The target is the bacterial UPF0303 protein E0D97_06435: MAIADDIETLKRQEEALLFETFTEDDAWALGSRMRQRAADQNLPLVIDIQIAGRPLFYSALPGTSPDNPEWVRRKINVVMRYHKCSYRVSREIAAGGGALDELRGVAPIDFAPHGGCFPVHIRSVGVVGTVTVSGIPQREDHRFVFESLCEFLGTDPAPIALGLEG

The starting minibinder is: MKKKKLPLSREEAVIMLSNYVSNIFDDEKVTKKEAREVFEEGIEKTGVEVIDPVSLDELFEEVLDILRNHFGILKD

Co-folded model of the target and the binder:
């Protein structure tokens, strides 16, 4: 599958998944639903929702490890630095030949350009926070967040979904 | 042609190379041999030089652990 097609689809996801507002109650509702979806599918995910670095929701499901919060932090840093979902940054790096030179000027210990973190983009303001999972392969981490946001916002995922790998 | 040198600590190198390998394979499960090949490609392409004393084999085992335990893409 062409990486360029995935990058275009990810841009469409970012353009479509906008919030008018995002409150502490929204974070609880979204995070609680994500927790239930992950539990129903037996997924070993850490789930994190933040606004401006302030944690609003955190849950670690069975099967996660002590290192998962660090990978979450690194994904968040990518989104907040570049205002792109972390999977798009991953795909843009892979398209450029897998070189990290495009992220020059960032400390590798603090950044993971790896799928699973999506911006909380408020239409009238911009990117203000993040919704993140970590614990399964990166395309599936991303798809999980994408589907959760589509459900929360009432957006039909079909026209903007990434293709399945098999 | 132009080779940038990227001096990294052992921990920084493990994190960066893990992301490189994972980004190449995306969500496809891979063998240890396949992961090793891409790991070595990543060192060549990025110009990483680890400033801590560590063997290539030791560095790779840390990367492999991440691919297995955190990214979920390693076939055992």
């Amino acid at each position: 599958m062409a990486i360029a097609d995935d990058i275009e689809t990810l841009k469409r996801q970012e353009e479509a998944l906008l919030f008018e507002t995002f409150t502490e109650d929204d974070a609880w509702a979204l995070g609680s639903r994500m927790r239930q979806r992950a539990a129903d599918q037996n997924l070993p995910l850490v789930i994190d929702i933040q606004i401006a670095g302030r944690p609003l929701f955190y849950s670690a499901l069975p099967g996660t490890s002590p290192d998962n919060p660090e990978w979450v932090r690194r994904k968040i840093n990518v989104v907040m630095r570049y205002h792109k979902c972390s999977y798009r940054v991953s795909r843009e790096i892979a398209a450029g030949g897998g070189a990290l030179d495009e992220l020059r000027g960032v400390a590798p210990i603090d950044f993971a350009p790896h799928g699973g973190c999506f911006p909380v983009h408020i239409r009238s303001v911009g990117v203000v926070g993040t919704v993140t999972v970590s614990g399964i392969p990166q395309r599936e981490d991303h798809r999980f967040v994408f589907e959760s946001l589509c459900e929360f916002l009432g957006t039909d995922p079909a026209p903007i979904a990434l293709g399945l790998e098999g | 042609m132009k080779k940038k040198k990227l001096p990294l600590s052992r921990e920084e190198a493990v994190i960066m190379l893990s992301n490189y390998v994972s980004n190449i394979f995306d969500d496809e499960k891979v063998t240890k041999k396949e992961a090793r090949e891409v790991f070595e490609e990543g060192i060549e392409k990025t110009g990483v030089e680890v400033i801590d004393p560590v063997s290539l084999d030791e560095l790779f085992e840390e990367v492999l652990d991440i691919l297995r335990n955190h990214f979920g893409i390693l076939k055992d």

All structures and binding effects here are computed predictions, not measurements.

Binder Glu12, in helix 1, only grazes target Pro108 and Ile109. Is binding preserved in the p.Glu12Tyr variant?

No, predicted binding falls sharply, and the starting design remains the running best. The variant cannot be placed reliably on the target, and the glutamate's faint contacts do not explain so large a loss.

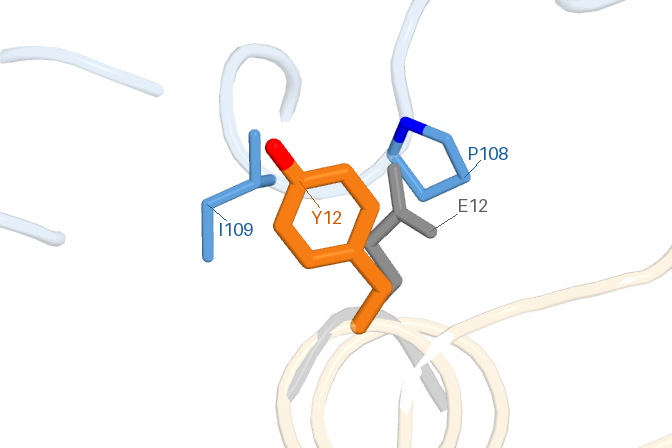
The p.Glu12Tyr change beside target Pro108 and Ile109, with the old side chain gray, the new one orange and target residues blue. These views use one predicted model apiece and draw its polar contacts as dashes; the description keeps to bonds found in a majority of the models.

Binder Asn19, in helix 1, rests against target Ala112 and Pro113, while binder loop residue Ile73 touches target Pro137. Is p.Asn19Ser with p.Ile73Leu worth making?

Probably not; binding is predicted to drop steeply, so neither is kept. No dependable binding mode emerges. Either substitution might loosen the fit against a target proline, but their effects cannot be separated.

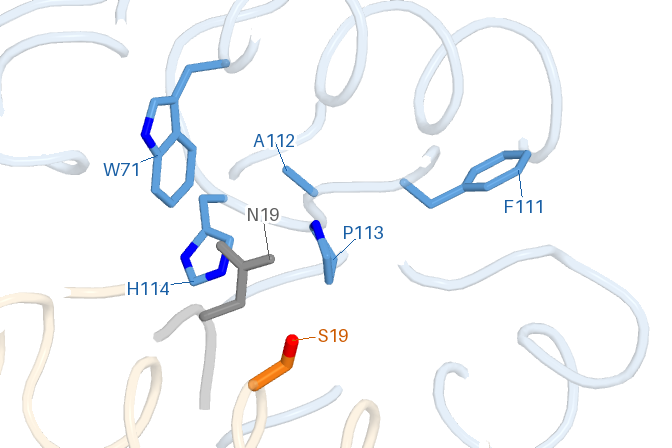
The p.Asn19Ser change near target Ala112, Pro113 and His114.

In the binder loop after helix 1, Asp26 hydrogen-bonds to target Tyr87 and Gln138 and forms salt bridges with target Arg91 and Arg139. Its neighbor Asp27 touches target Arg139, near Glu140. How does a variant with p.Asp26Gln and p.Asp27Tyr bind compared with the running best?

It is predicted to bind far more weakly and is set aside. Its placement is uncertain, but removing two negative charges beside target arginines plausibly costs electrostatic attraction.

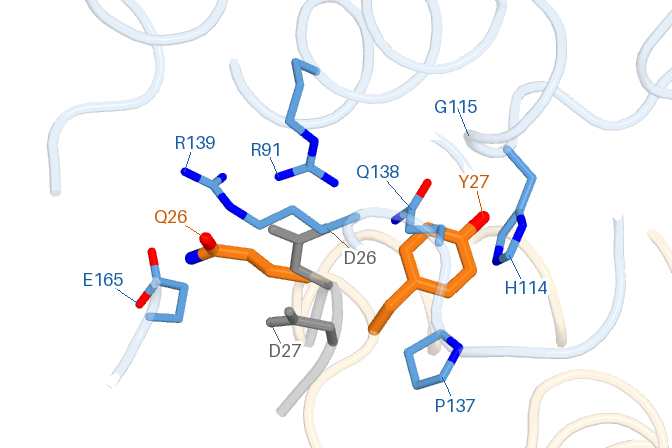
The p.Asp26Gln and p.Asp27Tyr variant laid onto the earlier design's pose, near target Arg91, Gln138 and Arg139.

Binder Glu11, in helix 1, leans on target Ile109. What does p.Glu11Arg do to binding?

It impairs predicted binding and is dropped. There is no trustworthy complex to inspect, though a positive charge may be unwelcome near target Arg74.

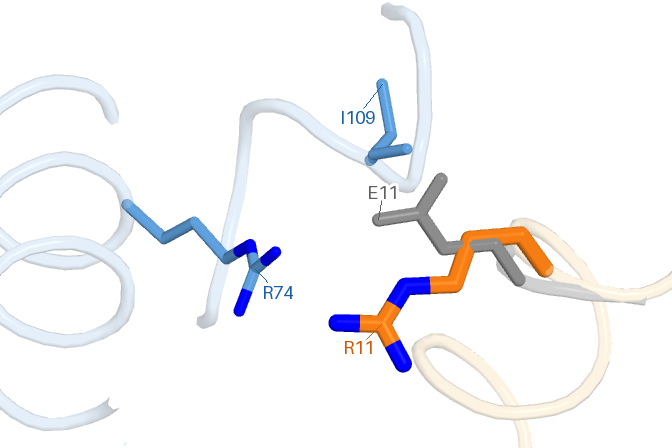
The p.Glu11Arg change with target Arg74 and Ile109.

Binder Asn23, in helix 1, hydrogen-bonds to target Ser90, Gln138 and the Pro113 backbone, while its own backbone bonds to target Arg91. Is p.Asn23Trp a help, a hindrance or neither?

Neither, really: predicted binding is about the same, and the running best stands. Tryptophan gives up the bonds to target Ser90 and Gln138 but reaches target Ile93, Leu100 and Leu103. New hydrophobic contact may roughly repay the lost polar bonds.

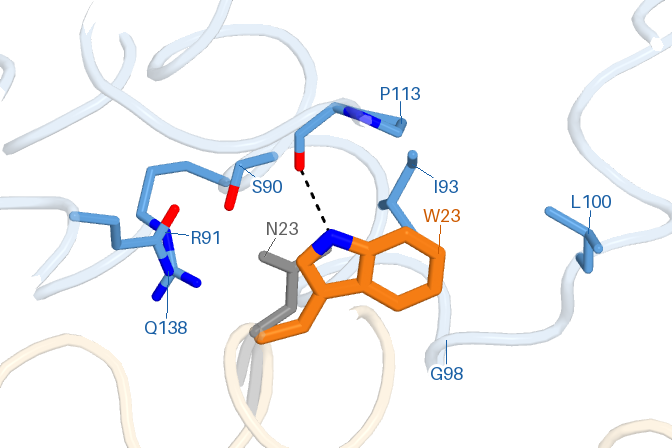
The p.Asn23Trp change among target Ser90, Ile93, Leu100 and Pro113.

Binder Glu11 touches target Ile109, whereas binder Lys45, in helix 2, has no lasting target contact. If the binder carried p.Glu11Phe and p.Lys45Ser, would binding get stronger?

No, it is expected to weaken greatly, and both are discarded. No clear docking arrangement results. Both replacements of Glu11 remove a negative charge near target Arg74, a possible common cause, although p.Lys45Ser may contribute here.

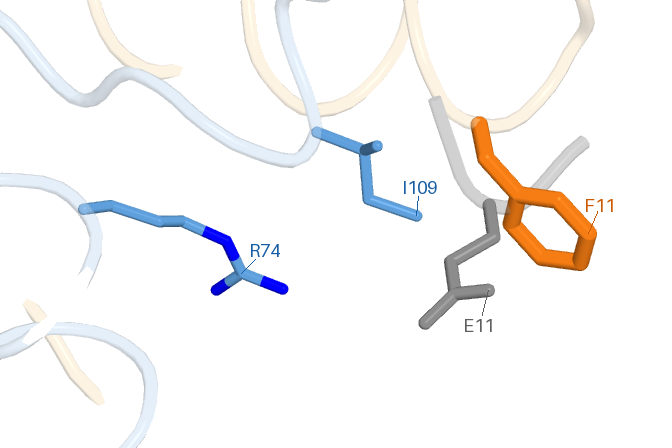
The p.Glu11Phe change with target Arg74 and Ile109.

Binder Asn23 has its hydrogen bonds around target Ser90, and binder His70, in helix 3, lies against target Asp67 and Trp71. Is binding preserved with p.Asn23Val and p.His70Asp?

Preserved and improved, by prediction, so this becomes the running best. Val23 nestles among target Ser90, Ile93, Ala94, Pro113 and His114, keeping its backbone bond to Arg91. Binder Asp70 loses the histidine's packing and sits near the like-charged target Asp67. Elsewhere, binder Leu6 meets target Arg104, and binder Glu11 leaves target Ile109. A compact hydrophobic side chain seems to suit position 23, but neither change is tested alone.

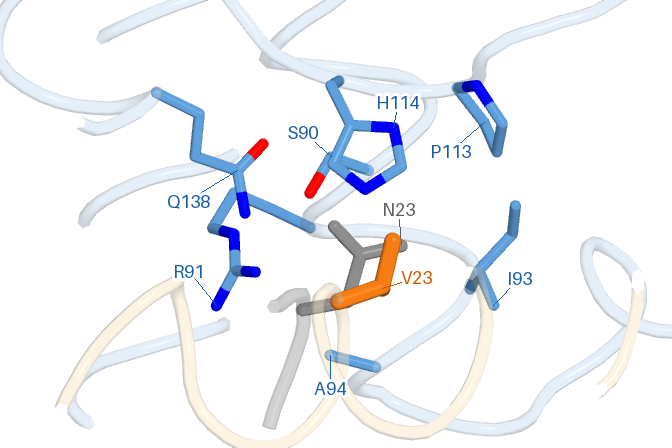
The p.Asn23Val change among target Ser90, Arg91, Ile93 and Ala94.

Binder Lys45 now touches target Leu100. Is p.Lys45Arg worth making?

Not for binding; little difference is expected, and lysine stays. Arginine touches the same leucine, probably because both side chains offer a similar hydrocarbon stem.

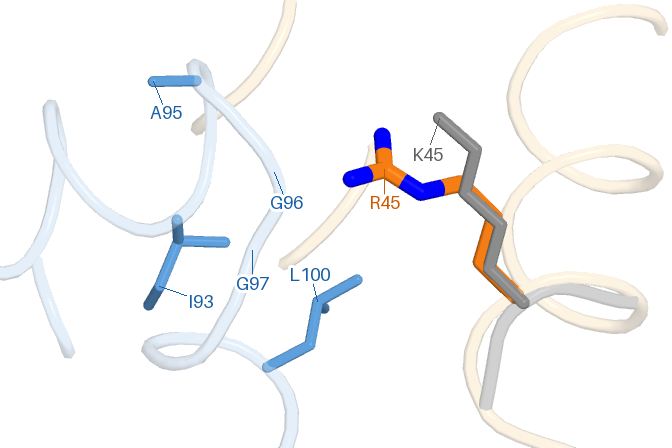
The p.Lys45Arg change near target Ile93 and Leu100.

Binder Tyr20, in helix 1, lies across target Ile93 and Leu100. How does the p.Tyr20Phe variant bind compared with the running best?

Much more weakly, the prediction says, so tyrosine stays. Phenylalanine keeps target Ile93 but trades Leu100 for Ala94. Binder Val23, Ile24 and Lys45 also lose contacts, while binder Thr46 gains target Leu100. The hydroxyl may help position the ring, though it shows no hydrogen bond to the target.

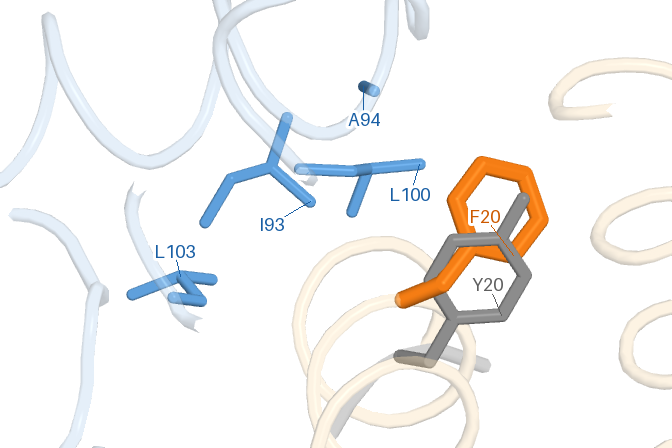
The p.Tyr20Phe change with target Ile93, Ala94 and Leu100.

Binder Glu12 now contacts target Pro108, and binder Asn19 contacts target Pro113 and His114. What do p.Glu12Arg and p.Asn19Met together do to binding?

They leave predicted binding essentially unchanged and are not adopted. The binder shifts, with its Met19 spanning target Pro108 and Pro113 and its Arg12 approaching target Arg104. Added packing and charge repulsion may offset each other.

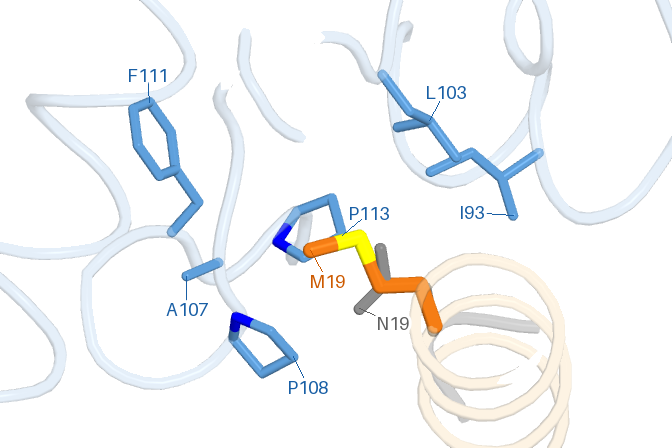
The p.Asn19Met change near target Pro108 and Pro113, with the old binder laid onto the new pose.

With binder Asn19 still against target Pro113 and His114, is p.Asn19Thr a help, a hindrance or neither?

A large predicted help, giving a new running best. Thr19 touches only target Pro113, and some packing elsewhere is lost. However, binder Ser22 gains a backbone hydrogen bond to target Gln138, binder Asp26 settles against that glutamine, and binder Asp27 bonds to the backbone of target Arg139. The short, branched threonine may seat helix 1 so that the following loop engages better, something unbranched serine or long methionine may not do.

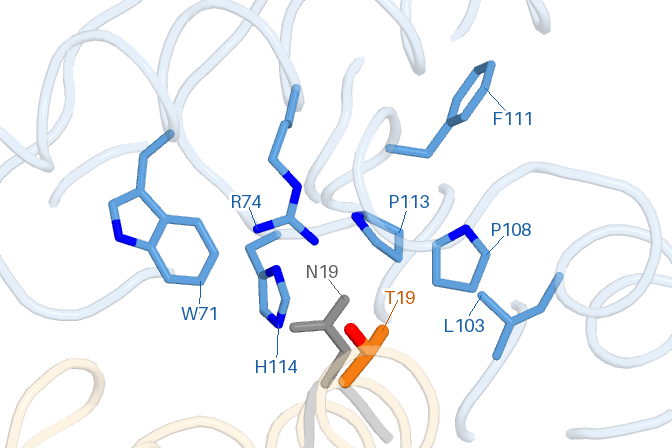
The p.Asn19Thr change near target Pro108, Pro113 and His114.

Binder Met1 has no stable target contact, while binder Met16, in helix 1, rests on target Leu103 and Pro108. Would p.Met1Leu with p.Met16Phe strengthen binding?

No, modelled binding stays about the same, and neither is carried forward. Leu1 remains unengaged, while Phe16 keeps both of methionine's partners and adds target Arg104. This patch apparently accepts either large hydrophobic side chain.

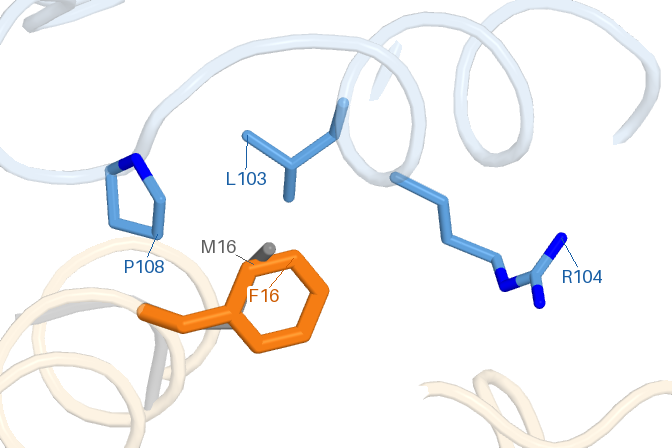
The p.Met16Phe change with target Leu103, Arg104 and Pro108.

Binder Phe71, in helix 3, sits against target Trp71 and His114. Is binding preserved in the p.Phe71Pro variant?

No, predicted binding is reduced, so phenylalanine stays. Proline makes no lasting target contact, and binder Ser22 loses its bond to target Gln138, although binder Asp70 gains one to target Trp71. Lost aromatic packing is the likely cost, and proline may also disturb the helix.

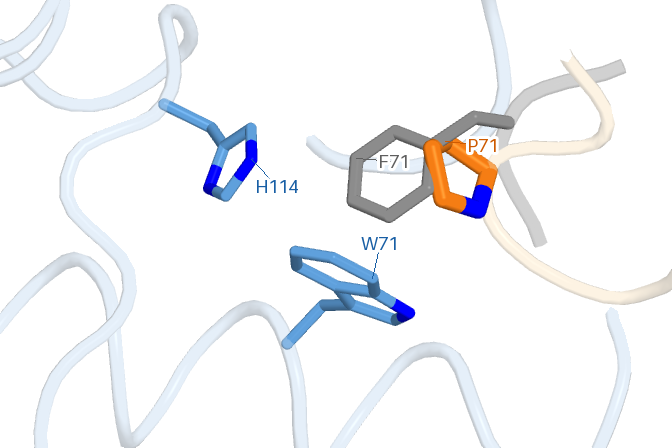
The binder's p.Phe71Pro change beside target Trp71 and His114.

Binder Asp27 touches target Pro137 and Gln138 and hydrogen-bonds to the target backbone at Gln138 and Arg139. Is p.Asp27Glu worth making?

Probably not; binding is predicted to fall, and aspartate stays. Glutamate keeps the bond to target Arg139, but both it and binder Ser22 lose their bonds to target Gln138. The longer side chain seems to overshoot, bringing its charge near target Glu140.

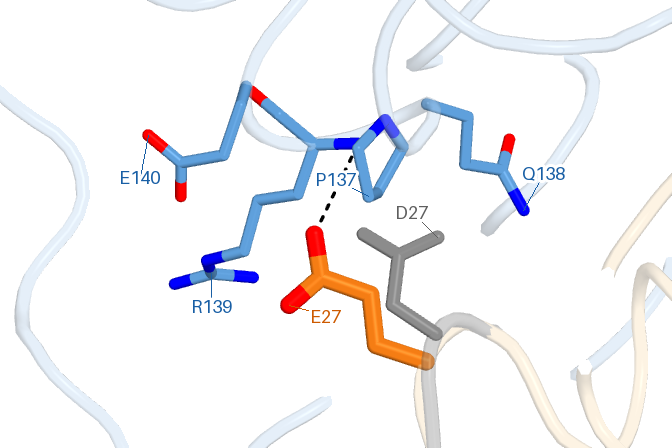
The p.Asp27Glu change with target Pro137, Gln138, Arg139 and Glu140.

Binder Leu6, in strand 1, touches target Arg104, and binder Tyr20 touches target Leu100. How does a variant with p.Leu6Asp and p.Tyr20Trp compare with the running best?

Its computed binding is far weaker, and it is rejected. Asp6 forms no stable contact despite its complementary charge, and binder Lys4 loses its backbone bond to target Arg104. Binder Trp20 meets target Ile93 instead of Leu100. Both replacements of Tyr20 lose that leucine, suggesting it matters, though p.Leu6Asp may share the blame.

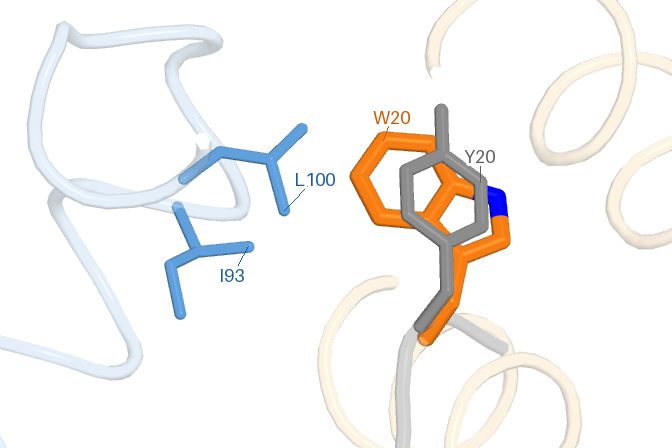
The p.Tyr20Trp change with target Ile93 and Leu100.

Binder Leu8, in strand 1, has no regular target partner. Binder Asp26 hydrogen-bonds to target Tyr87 and Gln138 and pairs with target Arg91. What do p.Leu8Val and p.Asp26Glu do to binding?

They severely impair predicted binding and are left out. Glu26 keeps the salt bridge and the bond to target Tyr87 but loses the bond to Gln138, while binder Val8 just brushes target Arg104. The binder shifts, and its Lys4 and Leu6 release that arginine. Length may matter as well as charge at position 26, but this step does not isolate it.

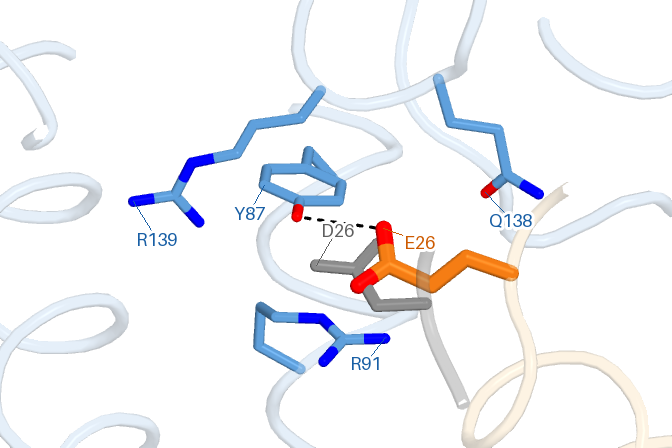
The p.Asp26Glu change among target Tyr87, Arg91, Gln138 and Arg139.

Binder Met16 rests on target Leu103 and Pro108. Is p.Met16Thr a help, a hindrance or neither?

A predicted hindrance, so methionine stays. Threonine loses target Leu103 and only skims Pro108. It is probably too short for a patch that methionine and phenylalanine both reach.

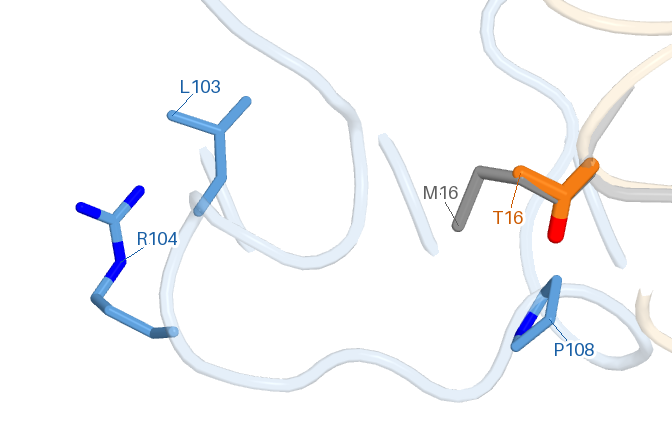
The p.Met16Thr change with target Leu103, Arg104 and Pro108.

The best design overall, predicted to bind far better than the start, carries p.Asn19Thr, p.Asn23Val and p.His70Asp: MKKKKLPLSREEAVIMLSTYVSVIFDDEKVTKKEAREVFEEGIEKTGVEVIDPVSLDELFEEVLDILRNDFGILKD

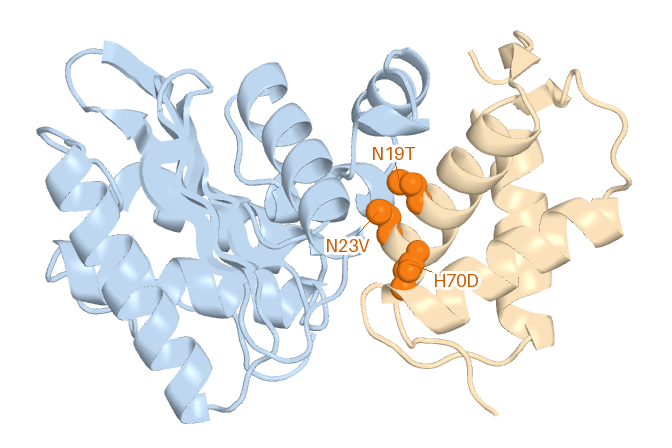
The whole final complex, with the target pale blue, the binder pale orange and the side chains from p.Asn19Thr, p.Asn23Val and p.His70Asp as orange spheres.

The predictions favor an interface built on binder helix 1 and the loop after it. The helix does best with a large hydrophobic residue at 16 against target Leu103 and Pro108, threonine at 19 against target Pro113, and tyrosine at 20 against target Leu100. Valine at 23 fits by target Ile93 and Ala94, though its benefit is seen only together with binder Asp70. In the loop, short acidic side chains are favored: Asp26 for target Tyr87, Arg91 and Gln138, and Asp27 for the target backbone at Gln138 and Arg139. At the edges, the binder's aromatic Phe71 covers target Trp71 and His114, and its Leu6 meets target Arg104.

The predictions argue against lengthening or neutralizing the loop aspartates, swapping Tyr20 for another aromatic, shortening residue 16 or putting proline at 71. In the starting design, they also disfavor arginine at 11 and tyrosine at 12.